# Side-chain choices in a minibinder against a DUF4160 protein

This site, on a DUF4160 domain-containing protein from Hyphomicrobiales, mixes charged side chains with aromatic and aliphatic ones across strands and loops. A binder has to cover nonpolar surface without burying charges unpartnered.

Target sequence: MPTLLLWKGHRFLFYSKEIGEPPHIHVLKDGKQLKVWLSDLRVARKAGFAAHEVNDILKVVAENRQLFLEAWHDYFGH

Starting 90-residue minibinder: RVNFDARKVKYARAFADENGEVDSILLAVETGPDDFLLFDYDAKGNDVDVDDVTEEEAEEIGPPASSEEAERLLDLIPDDVLEEMLEALQ

The two are predicted to dock like this:
């Protein structure tokens, strides 16, 4: 489970066994979970996060999108 | 109707909206050594997403408070979604 970024207690990471899905990032904090597609920054799943927190998280994902995409391909492209 | 065995649920957590109504349920079921299916039920969409995860990844959710809590959470999931979850476990 590679953690790519820590931001305000949020962990931005990939699950280790990701197969067959388009590039995406998981965001975890205190058992709360967000899944975001990196192609279009749409939220695939949300559990526990309030709307304003999702908006803040999406800004961070957008700012790091290229980094996350490069990391995705490096981690799963093998 | 649909019988999802709550004893199979090793990790579980639910989240409520601002009105106190459950809007999402996370459930993790062990499928093999260091293999879990992580179910993410969305009450608004009445659908479930499934990820194949390690135990380290699944345990982030935490265990249910009791077997009764796991059973209660499963009772909130409609039968058609529970059937989809059972099919994923096969």
């Amino acid at each position: 489970m590679p953690t790519l970024l820590l931001w305000k207690g949020h962990r931005f990471l990939f699950y280790s066994k990701e197969i067959g899905e388009p590039p995406h990032i998981h965001v975890l904090k205190d058992g709360k979970q967000l899944k975001v597609w990196l192609s279009d920054l749409r939220v695939a799943r949300k559990a526990g996060f309030a709307a304003h927190e999702v908006n803040d998280i999406l800004k961070v994902v957008a700012e790091n999108r290229q980094l996350f995409l490069e990391a995705w391909h490096d981690y799963f492209g093998h | 109707r649909v019988n999802f065995d709550a004893r199979k649920v090793k990790y579980a957590r639910a989240f409520a909206d601002e009105n106190g109504e459950v809007d999402s349920i996370l459930l993790a079921v062990e499928t093999g050594p260091d293999d879990f299916l992580l179910f993410d039920y969305d009450a608004k969409g009445n659908d479930v997403d499934v990820d194949d995860v390690t135990e380290e990844e699944a345990e982030e959710i935490g265990p249910p408070a009791s077997s009764e809590e796991a059973e209660r959470l499963l009772d909130l999931i409609p039968d058609d979604v529970l059937e989809e979850m059972l099919e994923a476990l096969q």

All structures and binding outcomes here are computed, not measured. Each mutant is built on the incumbent, the best design so far. Residues belong to the binder unless marked as the target's.

## 1. p.Asp52Phe

Asp52, on strand 4, rests against target Lys17. The mutant's predicted classification is affinity-enhancing, and it becomes the incumbent. Phe52 meets the same lysine, and its ring may cover the hydrocarbon stem better than a short carboxylate does.

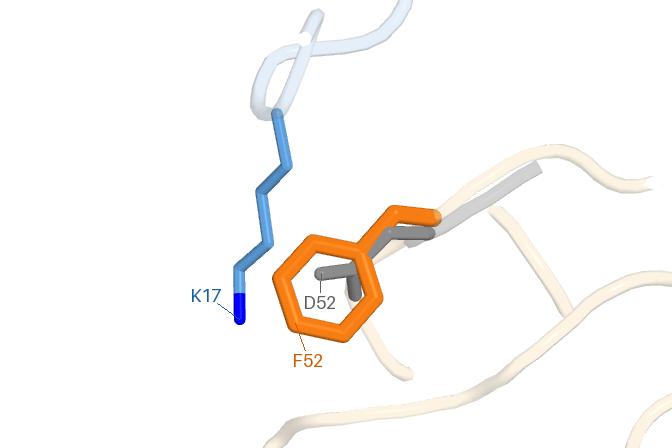
The p.Asp52Phe site with target Lys17, showing the old side chain gray, the new one orange and the target blue. Throughout, dashed lines are the polar contacts of just the one model drawn; some don't hold up in repeat predictions, and the text doesn't count them.

## 2. p.Asp35Glu, p.Phe52Asp, p.Glu57His

Asp35 (strand 3) forms a salt bridge with target Lys17, which Phe52 also touches. Glu57 (helix 1) contacts target Met1 and Tyr15 and hydrogen-bonds to target Ser16. The computed binding outlook is negative.

Glu35 keeps the bridge, but His57 lies against target Met1, Leu13 and Tyr15 without the serine bonds. Losing these and the Phe52 ring probably contributes.

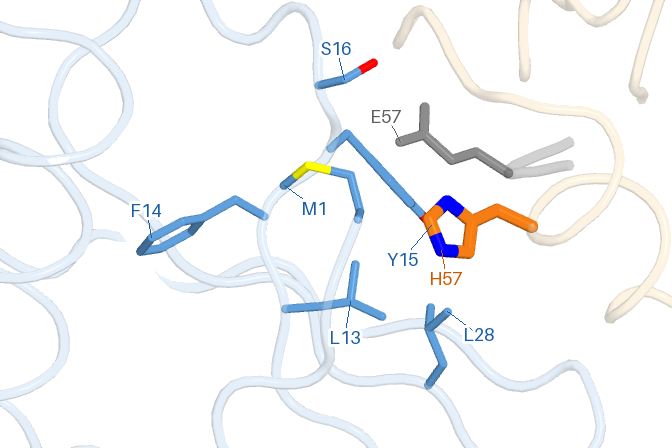
The p.Glu57His site with target Met1, Leu13, Tyr15 and Ser16.

## 3. p.Arg13Leu, p.Val53Ile, p.Ile61Val

Arg13 (strand 1) hydrogen-bonds to the backbone of target Asp30, Val53 (strand 4) touches target Tyr15, and Ile61 (helix 1) grazes target Gly31 and Gln33. With these substitutions, the binder is expected to fall far below the incumbent.

Leu13 meets target Gly31, Ile53 retains the tyrosine, and Val61 stays marginal. Leucine cannot replace arginine's hydrogen bond, which is one possible cost.

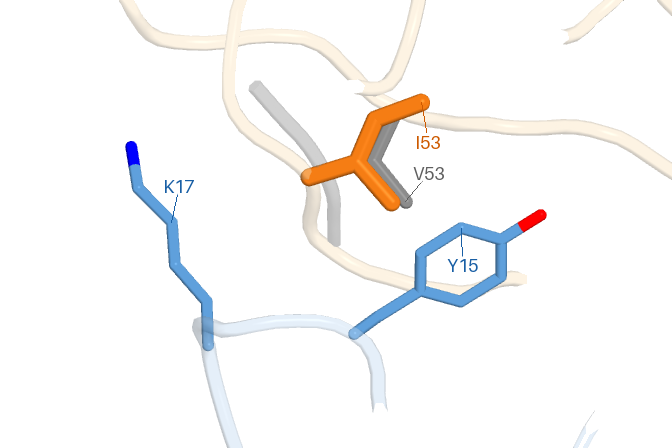
The p.Val53Ile site with target Tyr15 and Lys17.

## 4. p.Asp42Gln, p.Thr54Tyr, p.Glu57Leu

Asp42 (strand 3) skims target Arg45, loop residue Thr54 touches target Lys17, and Glu57 bonds to target Ser16. Consider the three substitutions together: they hurt predicted binding badly.

Gln42 settles against the arginine, but Tyr54 leaves the lysine and Leu57 keeps only target Tyr15. The missing serine bonds are again a plausible cause.

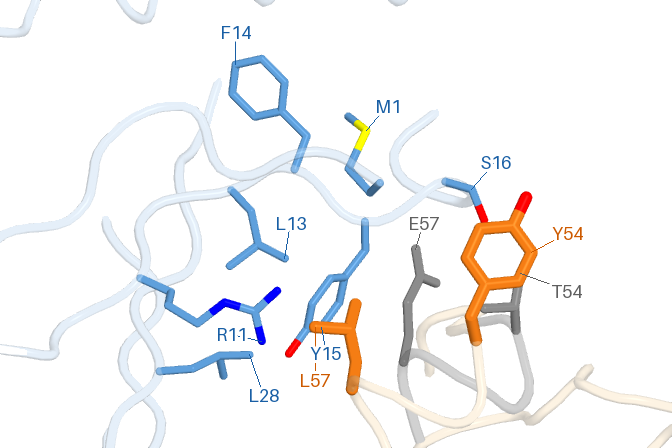
The p.Glu57Leu and p.Thr54Tyr sites with target Met1, Tyr15 and Ser16.

## 5. p.Asp40Thr, p.Phe52Tyr, p.Glu83Ala

Asp40 (strand 3) touches target Arg45, Phe52 touches target Lys17, and Glu83 (helix 3) has no lasting target partner. The modelled classification is affinity-enhancing, and all three substitutions carry forward.

Thr40 keeps the arginine, Tyr52 moves to target Ile19, and Ala83 stays off the interface. Pairing a ring with isoleucine may help, although no substitution is isolated.

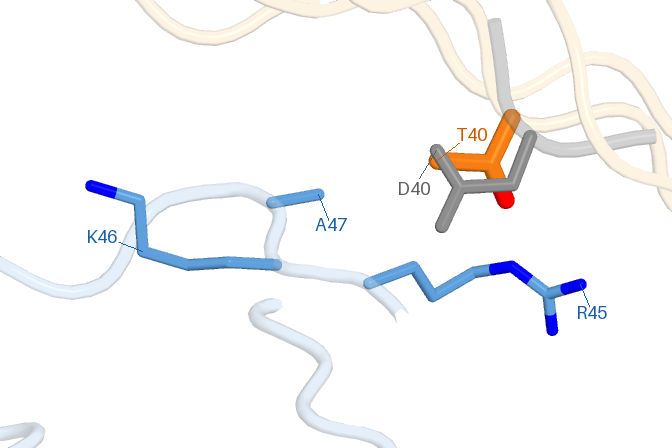
The p.Asp40Thr site with target Arg45, Lys46 and Ala47.

## 6. p.Phe15Pro, p.Tyr52Ile, p.Glu60Gln

Phe15 (strand 1) covers target Gly31, Lys32, Ala47 and Gly48. Tyr52 touches target Ile19, and Glu60 (helix 1) salt-bridges target Arg11. The predicted binding outlook is strongly negative.

Pro15 scarcely reaches the target, Ile52 adds target Lys17, and Gln60 exchanges the bridge for a hydrogen bond. The lost charge may matter, and proline may distort the strand.

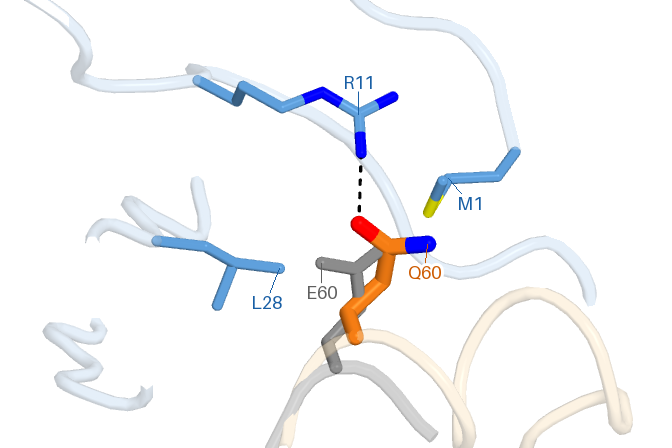
The p.Glu60Gln site with target Met1, Arg11 and Leu28.

## 7. p.Arg13Glu, p.Phe15Ser, p.Tyr52His

Arg13 bonds to the backbone of target Asp30, Phe15 covers the patch around target Gly31 and Gly48, and Tyr52 touches target Ile19. With this set, the binder is expected to outbind the incumbent, and replaces it.

Glu13 lies against target Asp30 and Gly31, Ser15 against target Lys32, and His52 against target Lys17. Ser24 gains a hydrogen bond to the backbone of target Gly31, suggesting that less bulk lets the sheet approach this loop.

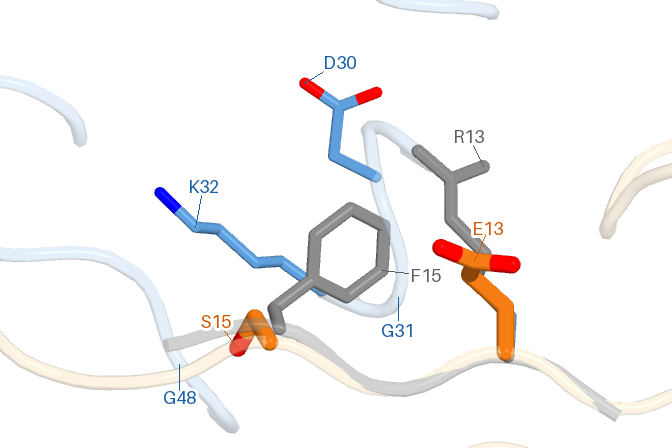
The p.Phe15Ser and p.Arg13Glu sites with target Asp30, Gly31, Lys32 and Gly48, the old binder overlaid on the new pose.

## 8. p.Glu13Ser, p.Ser24Met, p.Leu26His

Glu13 and the strand 2 residues Ser24 and Leu26 all meet target Gly31, Ser24 through its hydrogen bond. Taken together, these substitutions greatly harm modelled binding.

Ser13 disengages, His26 makes only glancing contact, and Met24 touches target Gly31 and Ala47 without the bond. The fit around this loop probably loosens.

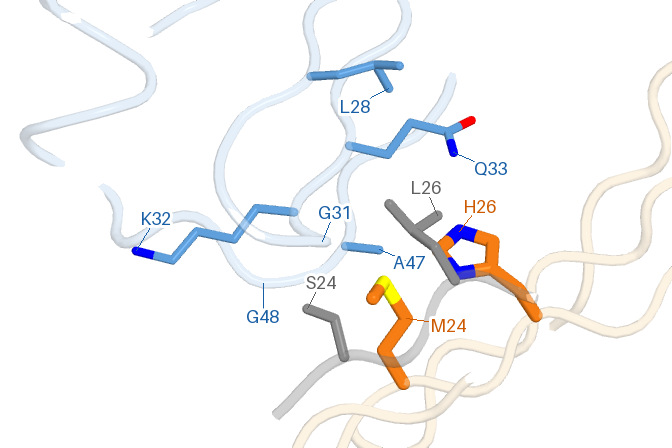
The p.Ser24Met and p.Leu26His sites with target Gly31, Gln33 and Ala47.

## 9. p.Ser15Phe, p.His52Tyr, p.Val53Ile

Ser15, His52 and Val53 touch target Lys32, Lys17 and Tyr15, respectively. The computed classification is strongly affinity-reducing.

Phe15 regains its old patch, Tyr52 returns to target Ile19, and Ile53 keeps its partner. The pose shifts and Ser24 loses its hydrogen bond, perhaps because Phe15 props the sheet away.

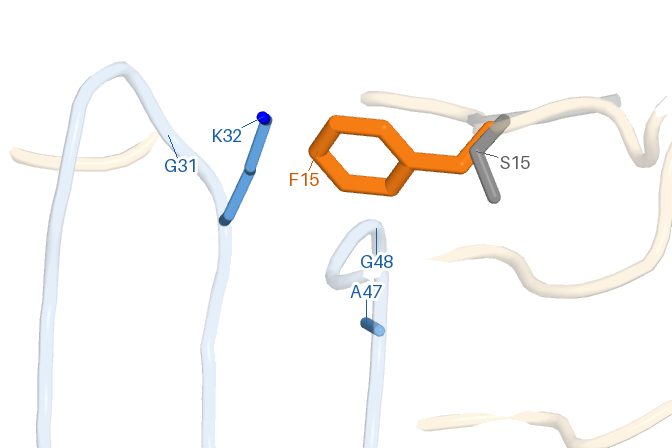
The p.Ser15Phe site with target Gly31, Lys32, Ala47 and Gly48, the old binder overlaid on the new pose.

## 10. p.Asp23Leu, p.Asp49Trp

Asp23 (strand 2) touches target Gly48, and Asp49 (strand 4) salt-bridges target Arg45. The predicted binding outlook is positive, and both substitutions are kept.

Leu23 only brushes the glycine, whereas Trp49 spreads across target Gln33, Arg45, Lys46 and Ala47. The broad indole plausibly outweighs the lost bridge, though Leu23 may also contribute.

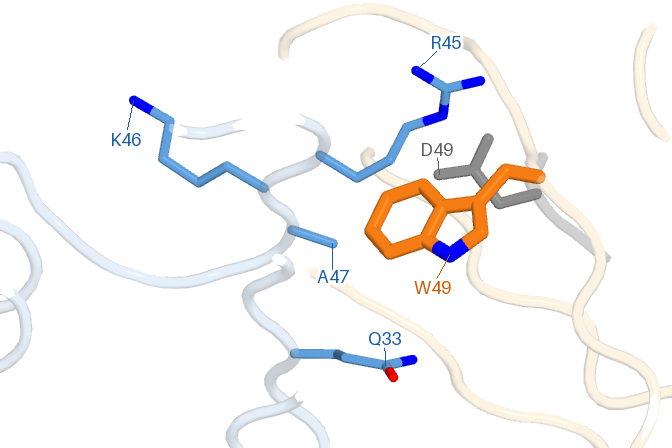
The p.Asp49Trp site with target Gln33, Arg45, Lys46 and Ala47.

## 11. p.Ser15Phe, p.Trp49Asp

Ser15 touches target Lys32, and Trp49 covers the patch around target Arg45. With this pair, the binder is expected to trail the incumbent by a wide margin.

Asp49 restores the salt bridge but gives up the rest of the patch. Phe15 takes over Glu13's contacts with target Asp30 and Gly31. Both changes may be costly.

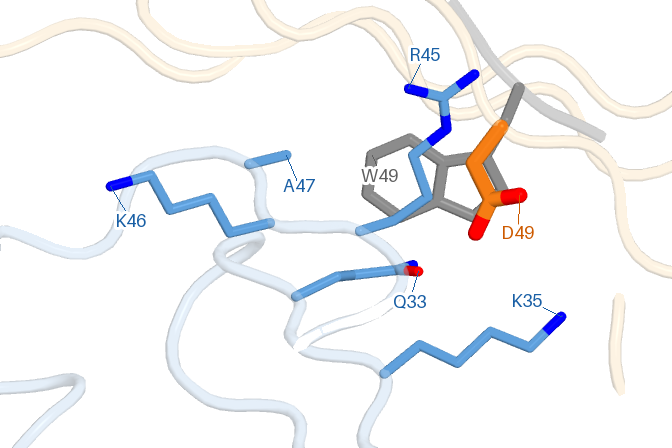
The p.Trp49Asp site with target Gln33, Arg45, Lys46 and Ala47.

## 12. p.Val53Ile

Val53 sits against target Tyr15. Consider p.Val53Ile alone: it leaves predicted binding about the same, and the incumbent stays.

Ile53 meets the same tyrosine, so the extra carbon seems tolerated. This suggests that other substitutions drive the losses in mutants 3 and 9, although their backgrounds differ.

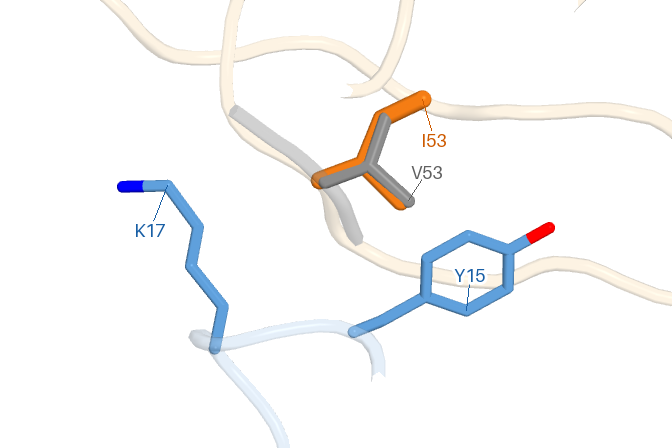
The p.Val53Ile site with target Tyr15 and Lys17.

## 13. p.Leu23Phe, p.Asp51Asn, p.Glu60Asp

Leu23 grazes target Gly48. Asp51 (strand 4) touches target Tyr15 near the like-charged target Glu18. Glu60 hydrogen-bonds to target Thr3, touches target Leu13 and salt-bridges target Arg11. The modelled classification is strongly affinity-reducing.

Phe23 adds contacts and Asn51 hydrogen-bonds to target Glu18, but Glu13 loses its partners. The shorter Asp60 keeps the bridge while losing target Thr3 and Leu13. Reduced reach and crowding by Phe23 may outweigh the gains.

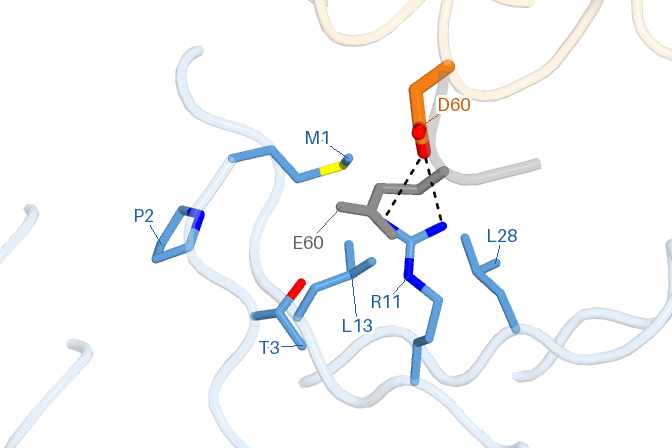
The p.Glu60Asp site with target Met1, Thr3, Arg11 and Leu13.

## 14. p.Glu13Leu, p.Ser15Phe, p.Trp49Asp

Glu13 touches target Asp30 and Gly31, Ser15 touches target Lys32, and Trp49 spans the patch around target Arg45. The computed binding outlook is strongly negative.

Leu13 and Phe15 keep those partners, but Asp49 holds only the arginine, with no salt bridge. As in mutant 11, removing the indole and enlarging residue 15 are likely costs.

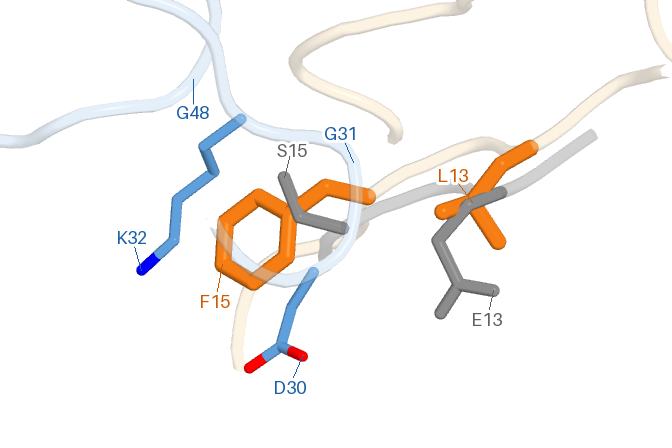
The p.Ser15Phe and p.Glu13Leu sites with target Asp30, Gly31 and Lys32.

## 15. p.Ser24Tyr, p.Ile25Lys

Ser24 bonds to target Gly31 and touches target Ala47, while neighboring Ile25 skims the glycine. With both substitutions, the binder is expected to underperform the incumbent severely.

The mutant cannot be placed reliably on the target, so contacts offer no explanation. Tyrosine may be too large, or lysine may disturb the fold.

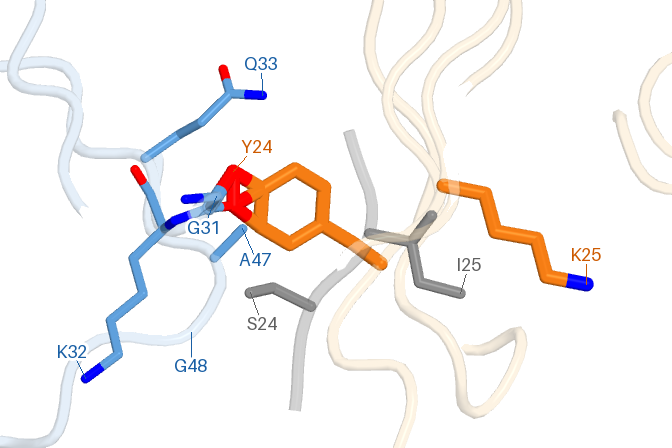
The p.Ser24Tyr and p.Ile25Lys sites with target Gly31, Gln33 and Ala47.

## 16. p.Ser15Arg, p.Asp51Pro

Ser15 touches target Lys32, and Asp51 touches target Tyr15. As for this pair, it hurts predicted binding.

Both partners remain, but Glu60 loses target Thr3 and Leu13. Arginine beside a lysine may be repulsive, and proline may strain strand 4.

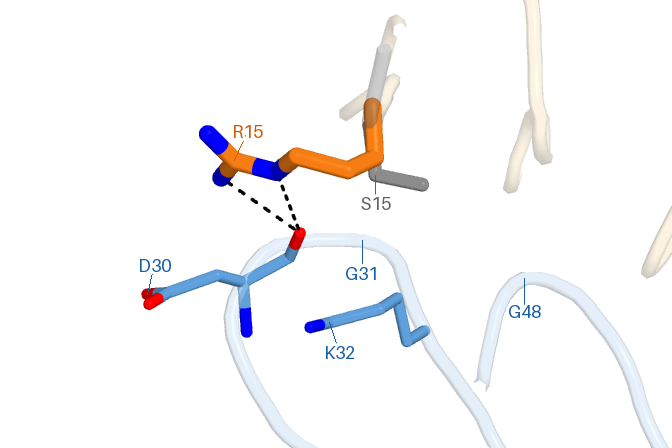
The p.Ser15Arg site with target Asp30, Gly31 and Lys32.

## What the target wants

Mutant 10 is the best overall, with a confidently modelled interface and far better predicted binding than the start. It carries p.Arg13Glu, p.Phe15Ser, p.Asp23Leu, p.Asp40Thr, p.Asp49Trp, p.Asp52His and p.Glu83Ala.

Final sequence: RVNFDARKVKYAEASADENGEVLSILLAVETGPDDFLLFTYDAKGNDVWVDHVTEEEAEEIGPPASSEEAERLLDLIPDDVLAEMLEALQ

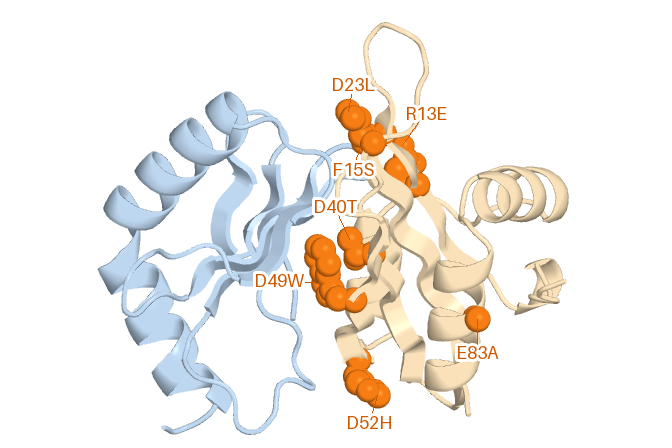
The final complex, with the target pale blue, the binder pale orange and side chains that differ from the start as orange spheres.

Most substitutions come in groups, so individual preferences are inferred. On strand 4, the predictions favor a broad aromatic at 49 over target Gln33 and Arg45 to Ala47, a ring at 52 near target Lys17, and valine or isoleucine at 53 against target Tyr15. Around target Gly31, they favor Glu13 with small, polar Ser15 and Ser24. On helix 1, they favor glutamates at 57, bonding to target Ser16, and at 60, reaching target Thr3 and Arg11.

They disfavor added bulk at 15 or 24 once the sheet bonds to the loop, proline in the contacting strands, a return to aspartate at 49, and shortening or neutralizing those helix glutamates.